The target is a Mu-like prophage FluMu N-terminal domain-containing protein from Rhizobium.

Target sequence: MAKAPTSSTEKTRRVPKIVVSAPGGPRRRAGYGFGPAETSFTEEQLGEAGETLIEAWRADPLLKVDVRIDEESEQETGNNDSQ

Starting antibody Fv, numbered sequentially along each chain: VH: QVQLQQSGPRLVRPSQTLSLTCAISGDSIKASFIYWSWIRQSPSRGLEWLGRTYYKSSWRNKYAVSVESRITVNPDTSRNQFTLQLNSVTPEDTALYYCARTGIIMTPSSESEYWGQGTLVTVSS VL: QSALTQPASVSGSPGQSITISCTGTSSEFGSNRPLHWYQQHPDKAPKVLLYEANKRISGVSSRFSGSKSGNTASLTISGLQAEDQADYHCQSSSLTKSSVFGGGTKLTVL

Predicted structure:
């Protein structure tokens, strides 16, 4: 039996982010400081140096680098389903 | 479900240009943190990474040194596809050609990488 | 840019363990270059088996394990089974430079 979707007036979108953490405690690499909690970056936040930064972080055995896909609310731009 | 569908000629004469197309469904060619790549495979050289394109404010290409003077990878946003163009081919370019979608950070998901079905291209007079 | 060095072939009997090596230069094995292993059955595209030297893709049996030390990576398959018969490729990946594959290893299960 198919489940009916829950109605919502707010749309979400998938936002890929690079996440970096330092499980063993504070760690600086490539001009950024990390700790046990994840720090996330969008592609826009990484900017032009993104690939270089990611490679430098992955080269550090004390850093954990991953990709997380967040679902974030979109701000509606005028007309929406709540009319 | 992401799928990559390849098309293009299977026989090319020496000195001509090899041109292949990879059509993408289930994802956008402008997806963040995703490379769109070409790889070829021959008995004599195994798998050979040729190059990739990547969208980040503009299209960014990187090519293998061995082919960089002859290769172009062209994205087409309106058709959600990308092409391989390899100029001045010789019989040494005979291979099974693949396109692929790869994340710049690999994840444990079995969906982290997708390959096209392969196109066997023969370069012969 | 040359291919990474792999043995051309390896064989083993069901139930045995085998190891496939992958060797490159120091620039190909730098800590900023993730090392991946692909499995390829006949007439099929390669599929990632292990990533970042020793991490398994979801659903891959724990019989597959990997390691990387110095300029050499190893793929070990324990408890060899008939369906393991395939080609195996290593790849040194890069975000800022060219990626490079190994020459490939044909595994025969006797």
């Amino acid at each position: 039996m198919a489940k009916a979707p829950t109605s919502s007036t707010e749309k979400t979108r998938r936002v890929p982010k690079i996440v970096v953490s330092a499980p063993g405690g504070p760690r600086r690499r490539a001009g950024y400081g990390f700790g046990p909690a994840e720090t996330s970056f969008t592609e826009e936040q990484l900017g032009e140096a993104g690939e270089t930064l990611i490679e430098a972080w992955r080269a550090d055995p004390l850093l954990k680098v991953d990709v997380r896909i967040d679902e974030e609310s979109e701000q509606e731009t005028g007309n929406n389903d709540s009319q | 479900q992401v799928q990559l569908q390849q098309s293009g000629p299977r026989l090319v004469r020496p000195s001509q240009t090899l041109s292949l197309t990879c059509a993408i469904s289930g994802d956008s060619i402008k997806a963040s943190f995703i490379y769109w790549s070409w790889i070829r495979q021959s008995p004599s050289r195994g798998l050979e990474w040729l190059g990739r394109t990547y969208y980040k404010s503009s299209w960014r290409n990187k090519y293998a040194v061995s082919v960089e003077s002859r290769i172009t990878v062209n994205p087409d946003t309106s058709r959600n596809q990308f092409t391989l163009q390899l100029n001045s081919v010789t019989p040494e370019d005979t291979a099974l050609y693949y396109c692929a979608r790869t994340g710049i950070i690999m994840t444990p998901s079995s969906e982290s990488e997708y390959w096209g079905q392969g196109t066997l291209v023969t370069v012969s007079s | 840019q040359s291919a990474l060095t792999q043995p051309a072939s390896v064989s083993g009997s069901p139930g045995q363990s085998i190891t496939i090596s992958c060797t490159g230069t120091s620039s190909e094995f730098g800590s900023n270059r993730p090392l991946h292993w692909y499995q390829q059955h006949p007439d099929k595209a390669p599929k990632v088996l292990l990533y970042e030297a020793n991490k398994r893709i979801s659903g891959v049996s724990s019989r597959f394990s990997g390691s990387k030390s110095g300029n050499t990576a190893s793929l070990t398959i324990s408890g060899l089974q008939a369906e393991d018969q395939a080609d195996y490729h290593c790849q040194s990946s890069s975000l800022t430079k060219s990626s490079v594959f190994g020459g490939g290893t044909k595994l025969t299960v006797l």

All structures and outcomes described here are computed rather than measured.

The first mutant carries H:I104W, and its predicted binding outlook is positive. (H: and L: mark the binder's heavy and light chains; unprefixed residues are the target's.) In CDR-H3, H:Ile104 only grazes Ile54 and Arg58, whereas tryptophan rests against Glu51 and Ile54, perhaps covering this helix better. H:Ile105 loses Ile54, while L:Glu52 gains a salt bridge to Arg58. This mutant becomes the template, the running best on which further edits are made.

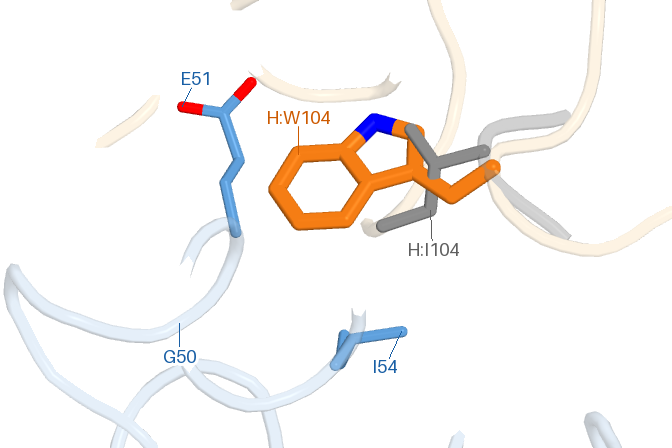
H:I104W beside Gly50, Glu51 and Ile54, with the old side chain gray, the new one orange and target residues blue. The close-ups each come from a single predicted structure, whose polar contacts are dashed; a bond that most other predictions lack is treated as absent in the text.

In silico, H:F33N + L:S31G should sharply lower affinity. H:Phe33 in CDR-H1 spans Pro16, Lys17, Ile18, Glu43 and Leu46, of which the small, polar asparagine keeps only Pro16. In CDR-L1, glycine gives up the serine's hydrogen bond to the Ala59 backbone. Lost nonpolar packing is a plausible cause, although the edits cannot be separated.

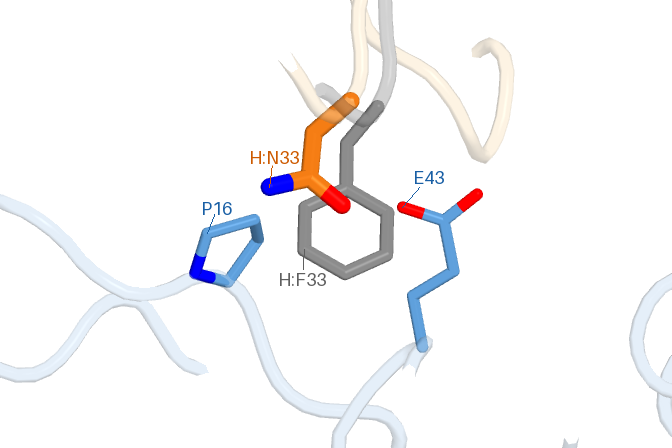
H:F33N near Pro16 and Glu43, with the old binder overlaid on the new pose.

H:F33L has no appreciable effect on predicted binding. Leucine lets go of Leu46 but retains the ring's other partners and adds a backbone hydrogen bond to Glu43. The site thus appears to accept a hydrophobic side chain that is not aromatic. The template keeps phenylalanine.

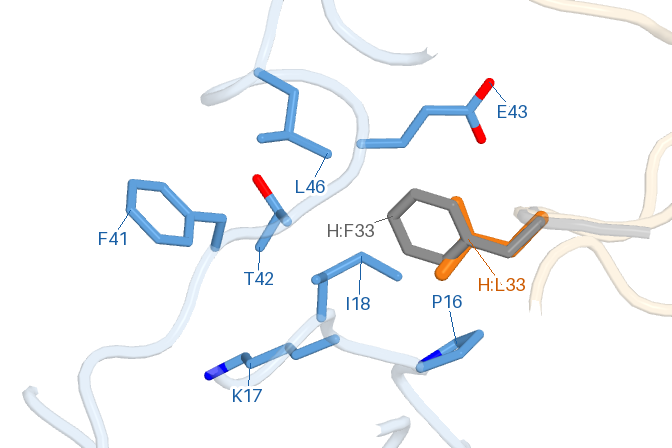
H:F33L among Pro16, Lys17, Ile18, Glu43 and Leu46.

According to the structural model, H:K56Y + H:W104K greatly decreases binding. In CDR-H2, tyrosine lies against Gly47 and Glu48 but lacks the lysine's hydrogen bond to the Gly47 backbone. H:Lys104 leaves Glu51 and Ile54 for a salt bridge with Glu43, which apparently cannot repay the combined losses.

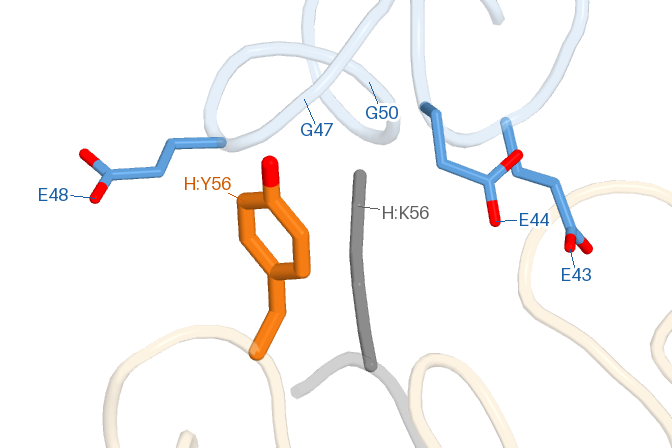
H:K56Y near Glu43, Gly47 and Glu48.

L:L95Y is predicted to be a major setback. L:Leu95 in CDR-L3 sits against Glu51, Ile54 and Glu55, and its backbone hydrogen-bonds to Glu55. Tyrosine may be too bulky here, but the mutant cannot be placed reliably on the target, so its contacts are unknown.

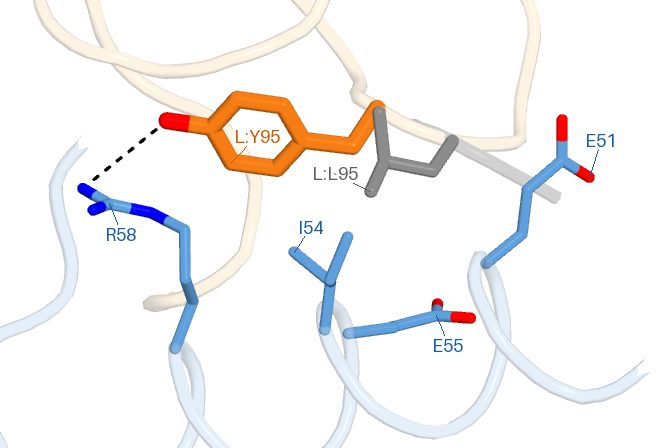
L:L95Y with Glu51, Ile54, Glu55 and Arg58.

Modelled in complex with the target, H:F33W + H:T107Y is seemingly a weaker binder. Tryptophan trades Pro16 and Leu46 for Thr42 and Ile54. In CDR-H3, where threonine only brushes Asp66 and Val67, tyrosine leans on Val67 and Ile69. L:Ser31 also loses its hold on Ala59. The larger rings may shift the fit, though neither can be blamed alone.

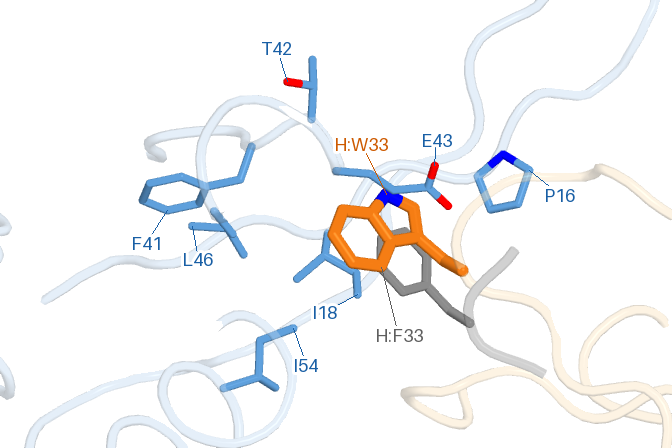
H:F33W among Pro16, Ile18, Thr42, Glu43, Leu46 and Ile54.

For H:I105Y, the computed binding outlook is strongly negative. H:Ile105 in CDR-H3 lies between Arg58 on the helix and Asp66 and Val67 on a strand. Tyrosine keeps these partners, reaches Val65 and hydrogen-bonds to Arg58, while L:Ser31 loses packing against Ala59. The contacts do not explain so large a decline.

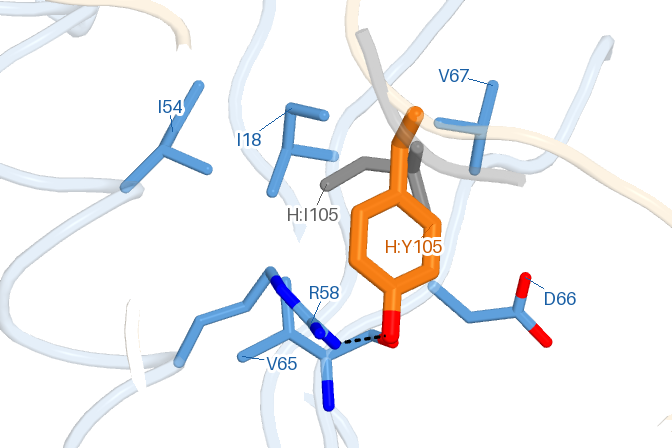
H:I105Y beside Arg58, Val65, Asp66 and Val67.

In silico, L:S94H should leave affinity about the same. Serine at this CDR-L3 position hydrogen-bonds to Glu55, and histidine preserves the bond while adding some packing. Either polar side chain seems to serve, and the template retains serine.

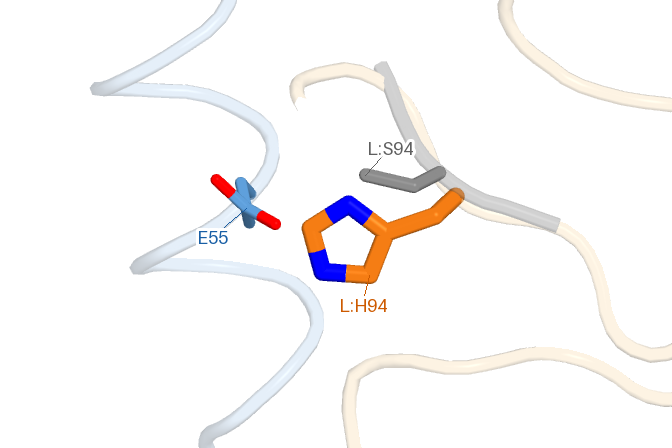
L:S94H next to Glu55.

H:I105F is computed to be highly unfavorable. Phenylalanine adds Ile18, Ile54 and Val65 to the isoleucine's partners, so a wider reach need not mean a better fit. Since tyrosine fares similarly, the difficulty probably lies in the bulk or shape of the ring rather than in the hydroxyl group.

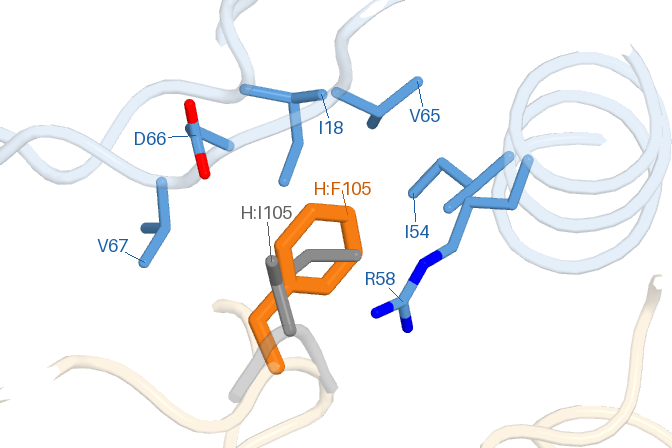
H:I105F among Ile18, Ile54, Arg58, Val65, Asp66 and Val67.

According to the structural model, H:Y35E leaves binding essentially unaffected. The CDR-H1 tyrosine scarcely reaches Glu51, and glutamate makes no lasting contact. This marginal position may explain why a negative charge is tolerated near an acidic surface. The edit is not retained.

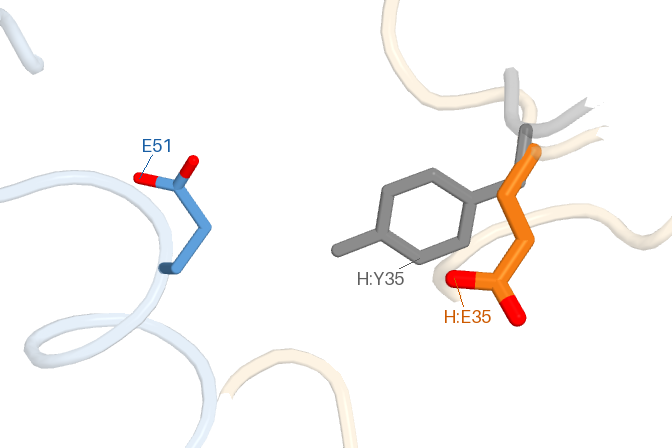
H:Y35E near Glu51.

H:F33W + H:I105V is likely a setback for predicted binding. Tryptophan here exchanges Lys17 for Thr42, while the shorter valine keeps Val67 but loses Arg58 and Asp66. Both mutants containing H:Trp33 fall behind the template, which casts suspicion on that residue without isolating its effect.

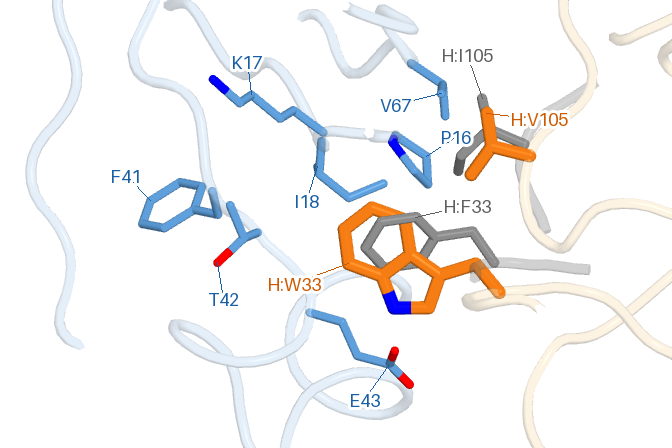
H:F33W + H:I105V with Pro16, Lys17, Ile18, Thr42, Glu43 and Val67.

The H:W104F + L:P34S mutant, modelled with the target, appears to be a stronger binder. Phenylalanine stays on Glu51 and releases Ile54, which H:Phe33 and H:Ile105 now reach. In CDR-L1, serine hydrogen-bonds to Arg58, which proline only skims. L:Leu95 also meets Arg58, although the L:Glu52 salt bridge and the contacts of L:Ser31 with Ala59 are lost. A smaller ring may let its neighbors settle closer, and the new hydrogen bond may help too. Both edits enter the template.

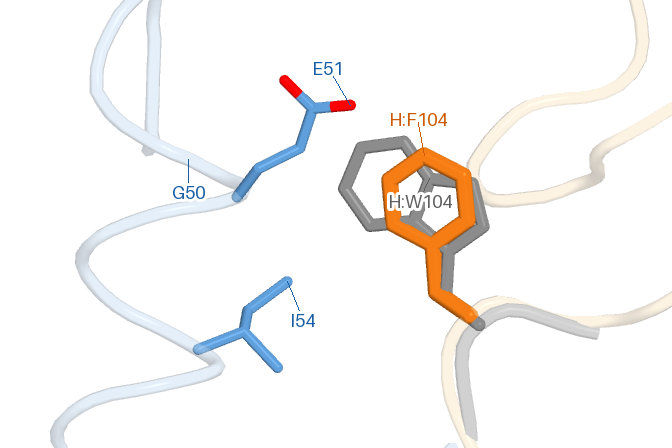
H:W104F beside Gly50, Glu51 and Ile54.

The predicted binding outlook for L:S31Y is neutral. Serine now lies at the limit of contact with Ala59, and tyrosine rests against it. Covering such a small, apparently peripheral side chain seems to add little, and the template is unchanged.

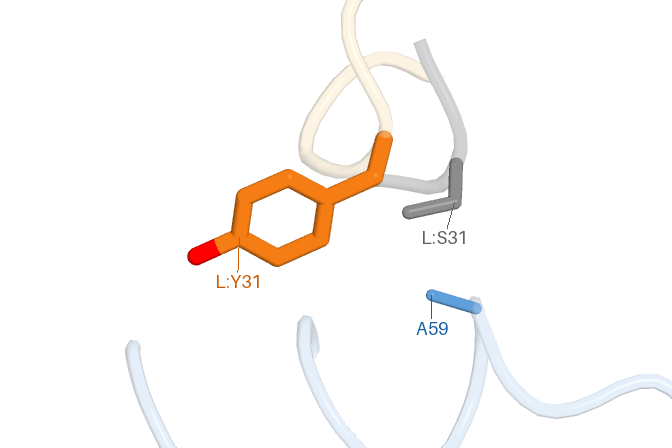
L:S31Y next to Ala59.

In silico, H:Y54H + L:L95S should lower affinity substantially. H:Tyr54 in CDR-H2 presses against Glu51 and hydrogen-bonds to it, whereas the shorter histidine hardly reaches it. L:Ser95 keeps the backbone bond to Glu55 but sheds the leucine's packing along Glu51, Ile54, Glu55 and Arg58. Both edits uncover the same helix, and either could account for the decline.

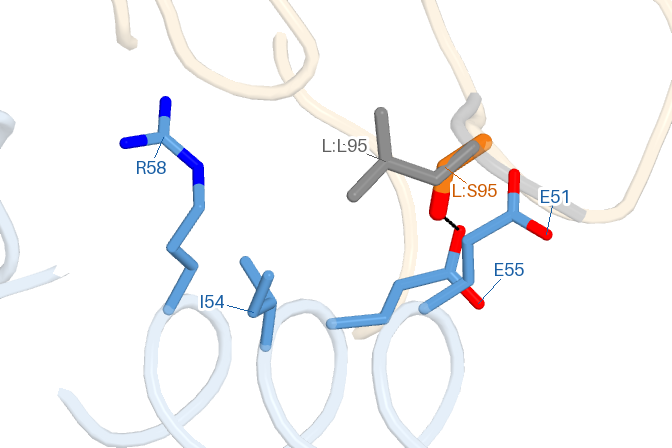
L:L95S with Glu51, Ile54, Glu55 and Arg58.

H:T107S + L:S31D is predicted to be favorable. H:Ser107 only brushes Asp66, losing the threonine's faint contact with Val67, and L:Asp31 grazes Glu55 instead of Ala59. These slight contacts do not explain the gain. It may be indirect, since the neighboring L:Asn32 now settles against Ala59. The template takes up both edits.

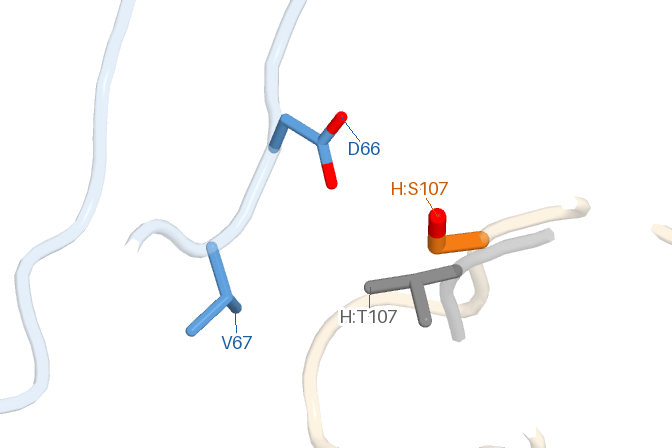
H:T107S near Asp66 and Val67.

According to the structural model, H:S107R + L:E52S leaves binding much as it is. Arginine reaches further than serine, forming a salt bridge with Asp66 and a hydrogen bond to the Val67 backbone. In CDR-L2, serine loses the glutamate's contact with Arg58, and H:Ile105 also slips off Ile54. Gains and losses may cancel, and neither edit is kept.

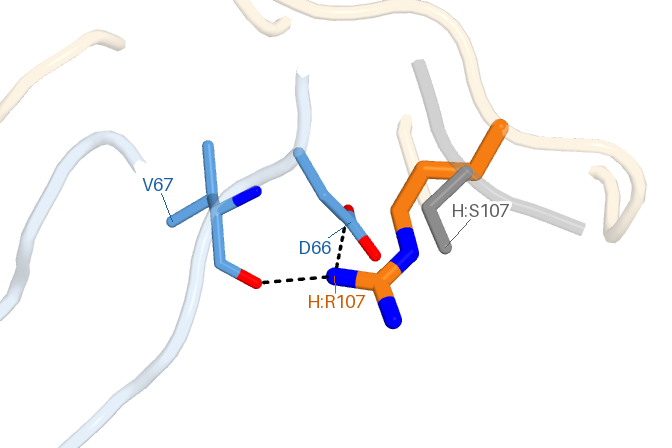
H:S107R beside Asp66 and Val67.

The best design overall is therefore H:I104F + H:T107S + L:S31D + L:P34S relative to the start. It ranks far above the starting antibody in the predictions, and its interface is modelled with confidence.

Final sequence: VH: QVQLQQSGPRLVRPSQTLSLTCAISGDSIKASFIYWSWIRQSPSRGLEWLGRTYYKSSWRNKYAVSVESRITVNPDTSRNQFTLQLNSVTPEDTALYYCARTGFIMSPSSESEYWGQGTLVTVSS VL: QSALTQPASVSGSPGQSITISCTGTSSEFGDNRSLHWYQQHPDKAPKVLLYEANKRISGVSSRFSGSKSGNTASLTISGLQAEDQADYHCQSSSLTKSSVFGGGTKLTVL

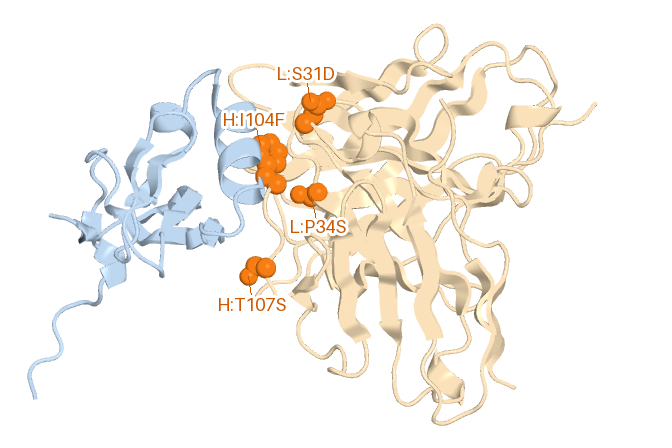
The final complex, with the target pale blue, the binder pale orange and side chains that differ from the start as orange spheres.

Against this target, the predictions favor closely fitted hydrophobic side chains bordered by polar ones. The patch around Pro16, Ile18 and Leu46 suits phenylalanine or leucine at H:33. The helix from Glu51 to Arg58 suits leucine at L:95 and an aromatic residue at H:104, with phenylalanine alongside L:Ser34 faring best. Isoleucine at H:105 bridges that helix and the strand bearing Val67. Around this core, H:Ser32, H:Tyr54, H:Lys56, H:Arg60 and L:Thr96 offer hydrogen bonds or positive charge to the acidic Glu43, Glu48, Glu51 and Glu55, while L:Ser34 hydrogen-bonds to Arg58. Positions H:35, L:31 and L:94 appear more permissive.

The predictions argue most clearly against aromatic rings at H:105 and tyrosine at L:95. On the less direct evidence of paired edits, they also disfavor asparagine or tryptophan at H:33, lysine at H:104, serine at L:95, and giving up the hydrogen bonds of H:Tyr54 and H:Lys56. Within the core, they favor a side chain of suitable size and shape over one that simply touches more of the target.